Designing a nanobody against a bacterial plasmid stabilization protein

The target, a bacterial plasmid stabilization protein: MKNGYKVFWTQNALDELSRTIEYLENNFTEKELKKLAQKLEDTIEVISKSPTIYPNADSKKIYKAIILKFNTLYYRIKDNNIEILSFFSNRQNPGKRKI

The binder, a starting nanobody: EVQLVESGGGLVEAGGSLRLSCVASGLTLYPSHLAWFRQVPGQEREFVSHISALSGSTYYADSVKGRFTISRDNAKNAMYLQMNELKPDDTAVYYCAASDSSSSTLTSVSDADFWGQGTQVTVSS

Predicted complex (target, then binder):
């Protein structure tokens, strides 16, 4: 199926995802980890089909989608693709966000 | 550069089992959808099984459901296909496939961005 934008992750976003997975594995159950993974996957599907459905972040070119209250996915539209810039923990200081 | 390498094919009698492996390099498999396809000479590649990028949700073609099990090991950058109760109709070259997009479901040949070279599975009656 080709209805939608391809979705790519920056290295920063992948690093943040990896750290989040490690945190959840050390502090939460397998069920909670799977719930986050499923919600993130569902959200990526929505973004792929309707990239402007979520509100802008601090910039009109960057969008944000909240994942299960605790993480925010930041992305932009680039050359008919979606680029995930950050998967950021909402418990972290906003000044540490690199987008 | 992305490389996918299949292994584990071979000759097996009907009713037997095989386990296929696919190891990737140049692609971090964790945010990518993965799939197995197979091809009989002279026919189009057909979908066998898919495992989703993040949740690990699985999907199977009707012809293999209940007999085949797909899994992935992100730490080893690998995907597996356990094939049980093999039938002569399962004889084919089996291909590992991946997408470089987190949004692709990889249930169609057109969804695949990368392919392995294939591993032959032959099931004798």
């Amino acid at each position: 199926m080709k209805n939608g934008y391809k979705v790519f992750w920056t290295q920063n976003a992948l690093d943040e995802l990896s750290r989040t997975i490690e945190y959840l594995e050390n502090n939460f159950t397998e069920k909670e980890l799977k719930k986050l993974a499923q919600k993130l996957e569902d959200t990526i599907e929505v973004i792929s089909k309707s990239p402007t459905i979520y509100p802008n972040a601090d910039s009109k070119k960057i969008y944000k989608a909240i994942i299960l209250k605790f993480n925010t996915l930041y992305y932009r539209i680039k050359d008919n693709n979606i680029e995930i810039l950050s998967f950021f923990s909402n418990r972290q200081n906003p000044g540490k966000r690199k987008i | 550069e992305v490389q996918l390498v299949e292994s584990g094919g071979g000759l097996v009698e009907a009713g037997g089992s095989l386990r296929l492996s696919c190891v990737a390099s140049g692609l971090t498999l964790y945010p990518s959808h993965l799939a197995w396809f197979r091809q009989v000479p002279g026919q189009e590649r057909e979908f066998v099984s898919h495992i989703s990028a993040l949740s690990g949700s699985t999907y199977y073609a009707d012809s293999v459901k209940g007999r085949f099990t797909i899994s992935r090991d992100n730490a080893k950058n690998a995907m597996y296909l356990q094939m049980n109760e093999l039938k002569p109709d399962d004889t084919a070259v089996y291909y590992c496939a991946a997408s470089d997009s987190s949004s692709s479901t990889l249930t169609s040949v057109s969804d695949a961005d990368f392919w392995g070279q294939g591993t032959q599975v032959t099931v004798s009656s």

The site has a helical part and a strand. The binder's CDR2 loop sits on the target helix bearing Gln38, Leu40 and Glu41, CDR3 runs along target Lys6 to Trp9, and CDR1 rests on target Trp9 and Leu14. Residues are numbered sequentially along each chain, not by an antibody scheme. All structures and effects on binding here come from computation, not experiment.

Each variant makes replacements in the parent sequence, the best binder so far.

What happens when the binder takes Tyr30 to Phe and Asp111 to Leu? Predicted stability is essentially unchanged. Phe30 settles against target Leu17 and Ile21, which tyrosine only grazes, while Leu111 gives up a hydrogen bond to the backbone of target Met1. Gain and loss may cancel, and the parent sequence stays.

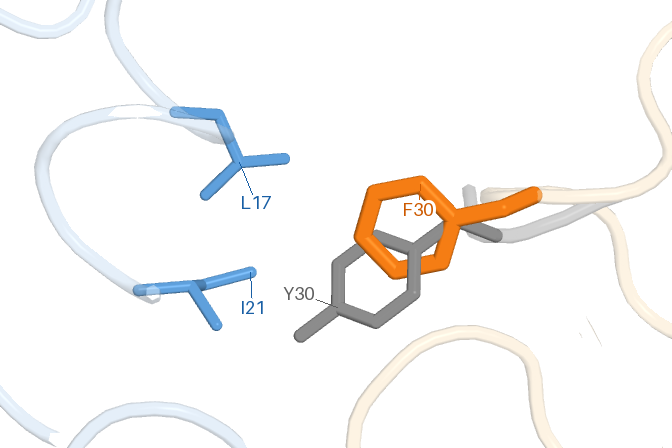
Binder Tyr30 to Phe, with the old side chain gray, the new one orange, and target Leu17 and Ile21 blue. Dashes in these pictures mark polar contacts in a single prediction; some don't hold up in repeat predictions, and the text doesn't count them.

How does Leu54 to Ala fare with Ser101 to Met? The pair is expected to hurt badly and is dropped. In the parent, Leu54 lies against target Leu40 and Glu41, and Ser101 hydrogen-bonds to the backbone of target Val7. The variant cannot be placed reliably, but alanine offers less nonpolar surface and methionine has no hydroxyl, so either could be responsible.

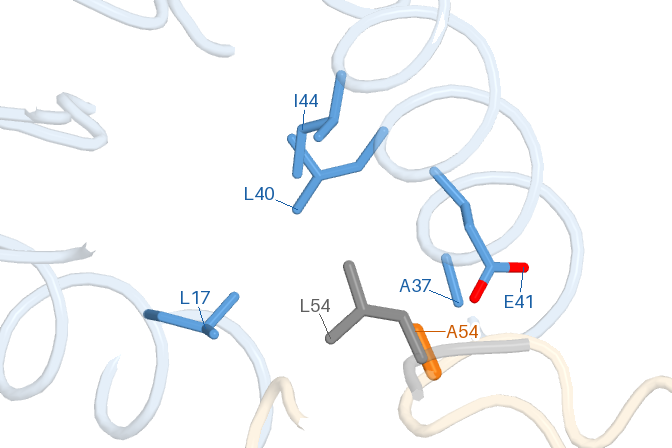
Binder Leu54 to Ala, overlaid on the parent's pose, near target Leu17, Leu40 and Glu41.

What about Tyr30 to Arg with Leu54 to Gly? These are predicted to destabilize the complex greatly, and neither is kept. No dependable binding mode emerges. Since binder Tyr30 only brushes the target, stripping away the well-packed Leu54 side chain is the likelier cause, though it is not tested alone.

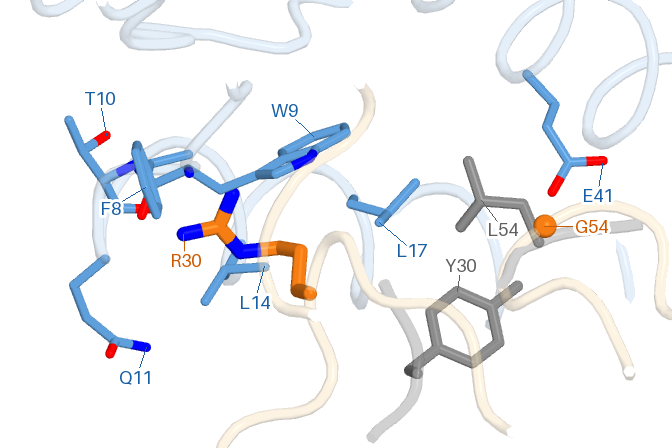
Binder Leu54 to Gly and Tyr30 to Arg, overlaid on the parent's pose, with target Trp9, Leu14, Leu17 and Glu41.

What follows from Tyr30 to Gly and Ser103 to Gly? Together they are expected neither to help nor to hurt, so the parent sequence stands. Binder Gly30 remains peripheral, while Gly103 loses serine's packing against target Val7 and its hydrogen bond to the target Tyr5 backbone. Both side chains appear dispensable here.

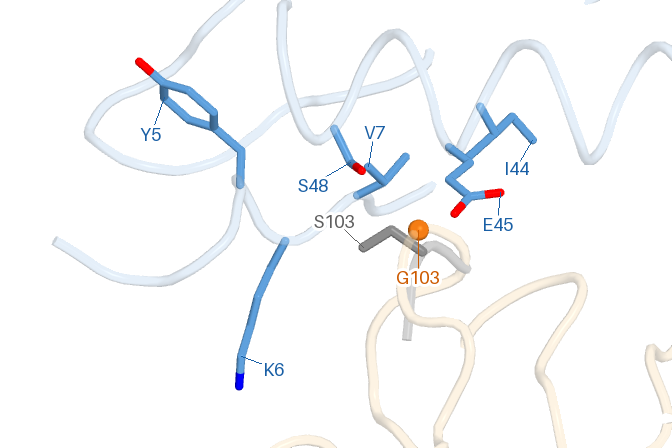
Binder Ser103 to Gly among target Tyr5, Val7, Ile44, Glu45 and Ser48.

How does the complex respond to Ser55 to Thr and Ser101 to Tyr? It is predicted to be destabilized, and the variant is set aside. Binder Ser55 normally hydrogen-bonds to target Gln38 and Glu41, and Ser101 sits against target Lys6. Both replacements retain a hydroxyl, so bulk may be the trouble, although the new geometry is uncertain.

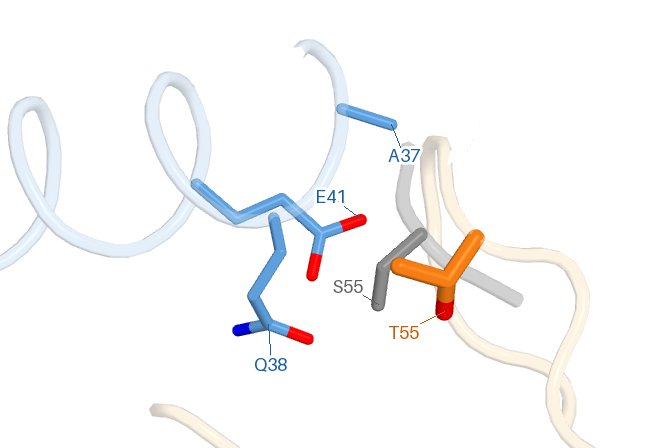
Binder Ser55 to Thr beside target Ala37, Gln38 and Glu41.

What do Ser57 to Trp and Ser103 to Val do? They are expected to hurt, leaving the parent in place. They remove hydroxyls that bond to target Gln38 and the target Tyr5 backbone, respectively, and the variant has no trustworthy structure. Glycine is tolerated at binder position 103, which points toward added bulk or the change at 57.

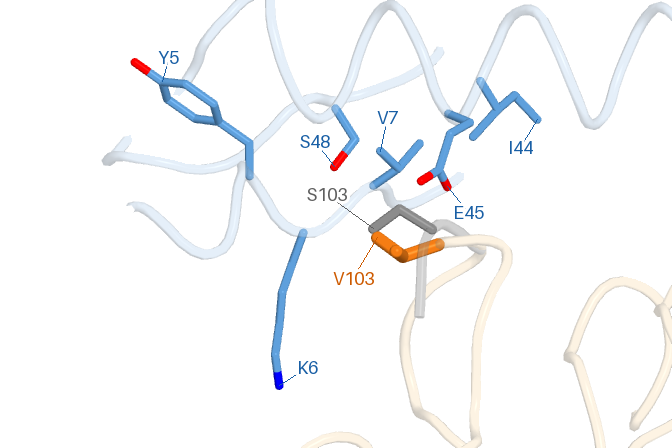
Binder Ser103 to Val near target Tyr5, Val7, Ile44 and Ser48.

And Ser55 to Gly with Ser103 to Leu? Strong destabilization is predicted, and the pair is discarded. With no settled placement to inspect, the reasons are tentative: glycine lacks the hydroxyl that reaches target Gln38 and Glu41, and leucine may crowd the space beside target Val7.

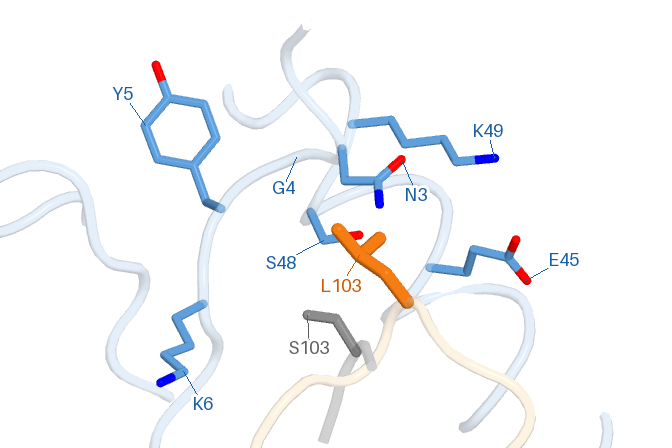
Binder Ser103 to Leu near target Tyr5, Lys6, Glu45 and Ser48.

What comes of Ser52 to Tyr and Asp113 to Asn? The modelled complex is about as stable as before, so the parent remains. Tyr52 leans on target Glu41 in place of serine's hydrogen bond, and Asn113 loses the salt bridge to target Lys6. Binder Leu54 shifts from target Glu41 toward Ala37, while new CDR3 contacts with target Val7 and Phe8 may offset the losses.

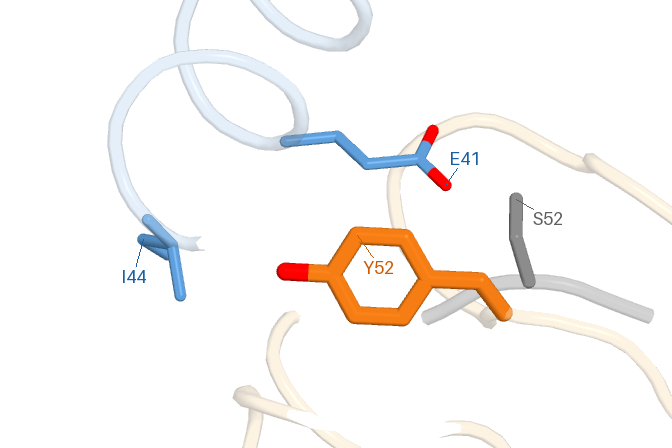
Binder Ser52 to Tyr beside target Glu41 and Ile44.

What is the effect of Ser57 to Arg with Ser102 to Ala? This variant is predicted to stabilize the complex and becomes the parent sequence. Arg57 exchanges a hydrogen bond to target Gln38 for a salt bridge to Asp42. Ala102 loses the hydrogen bond to target Trp9 but keeps its backbone pairing with Val7 and its packing against Val7 and Ile44. A positive charge plausibly suits the acidic helix, and a methyl group the nonpolar patch, but their contributions cannot be separated.

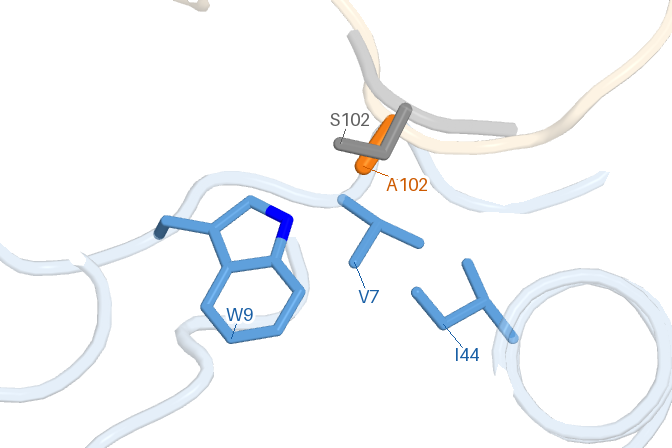
Binder Ser102 to Ala with target Val7, Trp9 and Ile44.

How do Ser52 to Lys and Ser103 to Gly work out? They are expected to help, and both carry forward. Where serine hydrogen-bonds to target Glu41, Lys52 lies along it and reaches Glu45 to form a salt bridge. Gly103 loosens contact with target Val7, and nearby packing against target Leu40 and Ile44 is lost. The new charge pair may outweigh this, although glycine could also help the loop adjust.

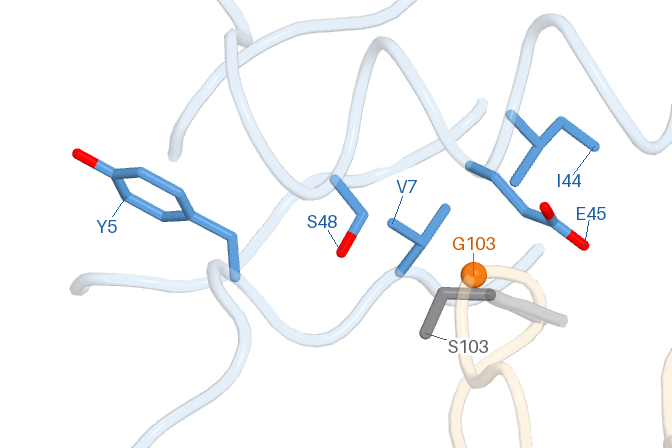
Binder Ser103 to Gly with target Val7, Ile44, Glu45 and Ser48.

What if the replacements are Arg57 to Lys and Ser101 to Leu? They are predicted to destabilize the complex severely and are not retained. The parent's Arg57 now forms salt bridges with target Glu41 and Asp42, which lysine may span less well. Leucine cannot replace Ser101's side-chain hydrogen bond to the target Val7 backbone. The variant's placement is too uncertain to check either idea.

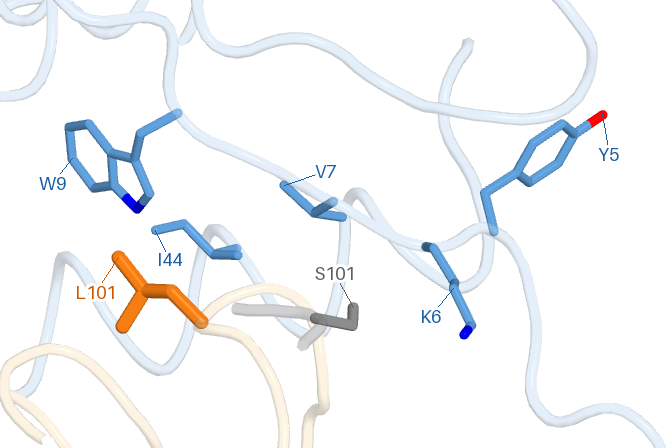
Binder Ser101 to Leu, overlaid on the parent's pose, near target Lys6, Val7 and Trp9.

Where do Lys52 to Arg and Gly103 to Ser lead? The combination is expected to hurt, so Lys52 and Gly103 stay. Arg52 preserves the salt bridge to target Glu45, and Ser103 adds hydrogen bonds to target Ser48 and the Tyr5 backbone. Binder Tyr30 does slip off target Ile21, but the contacts do not readily explain the result.

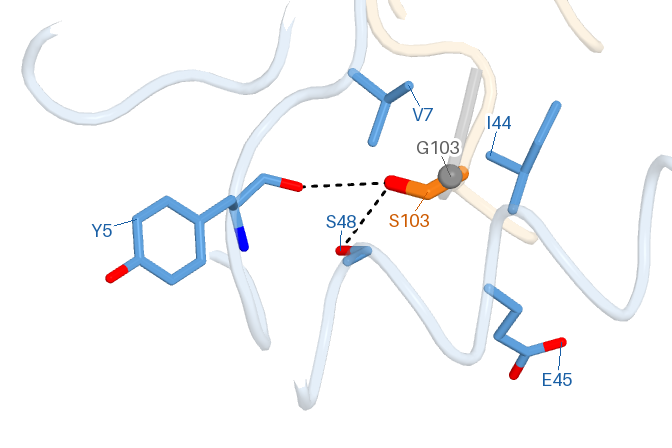
Binder Gly103 to Ser near target Tyr5, Val7 and Ser48.

How about Ser55 to Gln and Asp111 to Gly? A large destabilization is predicted, and the parent is unchanged. Binder Asp111 only skims target Asn3, whereas Ser55 nestles against target Ala37 and Gln38 and hydrogen-bonds to Glu41. Glutamine may be too long for that spot, though no reliable structure confirms it.

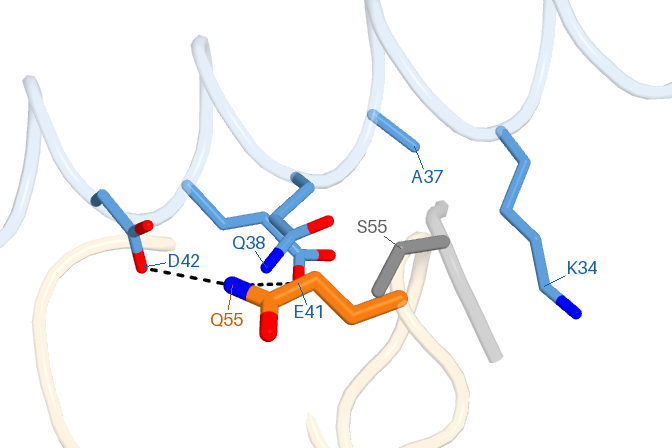
Binder Ser55 to Gln with target Ala37, Gln38, Glu41 and Asp42.

What do Leu29 to Asp and Tyr30 to Arg bring? The pair is expected to help and joins the parent sequence. Asp29 lightly touches target Leu14, where leucine makes no lasting contact. Position 30 moves its packing from target Ile21 to Leu14, binder Pro31 gains target Leu17, and binder Leu54 eases off target Glu41. CDR1 may simply sit better. The result also suggests that Gly54, more than Arg30, was the liability in their earlier pairing.

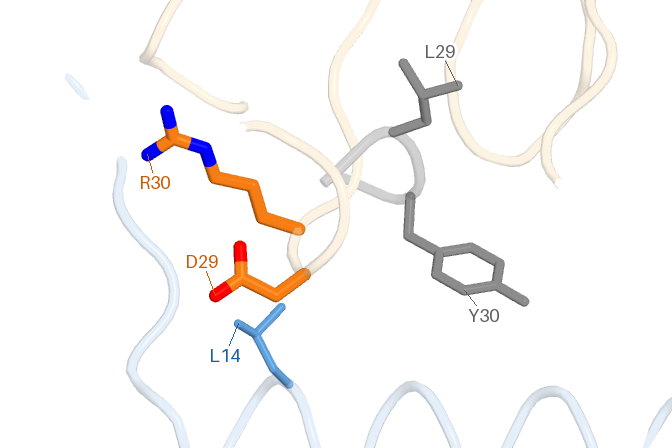
Binder Tyr30 to Arg and Leu29 to Asp near target Leu14, with the old binder overlaid on the new pose.

What happens with Ser32 to Ala and Ser101 to Asp? They are predicted to stabilize the complex, and both are adopted. Binder position 32 has no steady contact before or after. Asp101, like serine, rests against target Lys6 and hydrogen-bonds to the Val7 backbone, and its charge may complement that lysine, although binder Asp100 loses its salt bridge there. Binder Ala53 and Leu54 also regain contacts with target Glu41, so the benefit may be partly indirect.

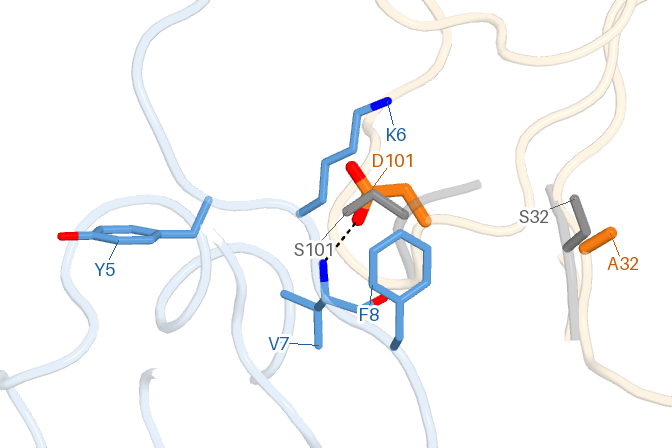
Binder Ser101 to Asp and Ser32 to Ala with target Tyr5, Lys6, Val7 and Phe8.

How does Arg30 to Gly fare with Leu54 to Phe? It is expected to hurt greatly, and the parent stands. Binder position 30 grazes target Leu14 either way. Phe54 keeps leucine's contacts and adds target Ala37, but binder Ala53 loses its hydrogen bond to target Glu41, and binder Ala102 leaves target Ile44. The larger ring may displace its neighbors, though glycine could also loosen CDR1.

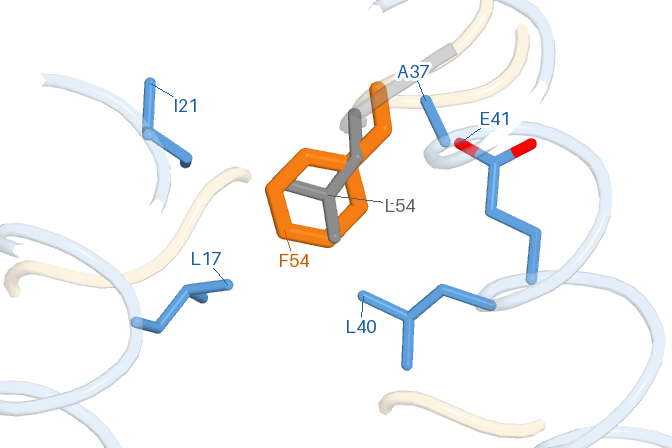
Binder Leu54 to Phe among target Leu17, Ile21, Ala37, Leu40 and Glu41.

The best design overall carries Leu29 to Asp, Tyr30 to Arg, Ser32 to Ala, Ser52 to Lys, Ser57 to Arg, Ser101 to Asp, Ser102 to Ala and Ser103 to Gly. Its interface is modelled with confidence, and the complex is predicted to be far more stable than at the start.

Its sequence: EVQLVESGGGLVEAGGSLRLSCVASGLTDRPAHLAWFRQVPGQEREFVSHIKALSGRTYYADSVKGRFTISRDNAKNAMYLQMNELKPDDTAVYYCAASDDAGSTLTSVSDADFWGQGTQVTVSS

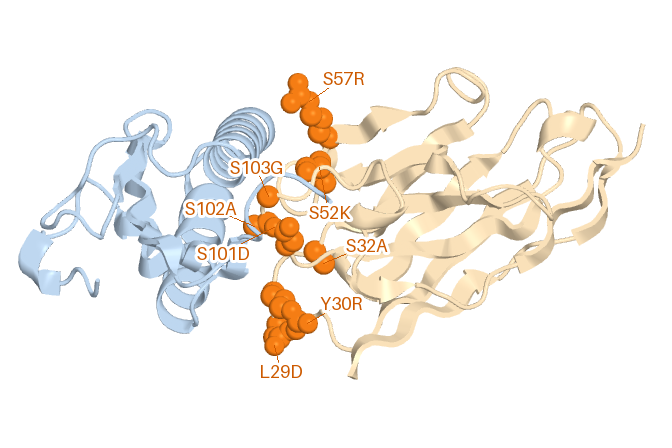
The whole final complex, with the target pale blue, the binder pale orange, and side chains that differ from the start as orange spheres.

The predictions favor a binder that holds the acidic helix with CDR2 and the strand with CDR3, although paired replacements make each single preference an inference. On the helix, they favor Lys52 reaching target Glu45 and Arg57 reaching target Asp42. Between them, Leu54 fits against target Leu17 and Leu40, while the backbone of binder residues 53 to 55 and the small Ser55 side chain hydrogen-bond to target Glu41.

Along the strand, they favor compact residues: a hydrogen-bonding Asp101 beside target Lys6, Ala102 pairing with the target Val7 backbone, and Gly103. Binder Asp113 supplies a salt bridge to target Lys6. In CDR1, Pro31 rests on target Leu14, with Asp29 and Arg30 favored alongside. The changes to avoid, on these predictions, are shrinking or enlarging binder Leu54, replacing Ser55, and putting bulky hydrophobic side chains at 101 or 103.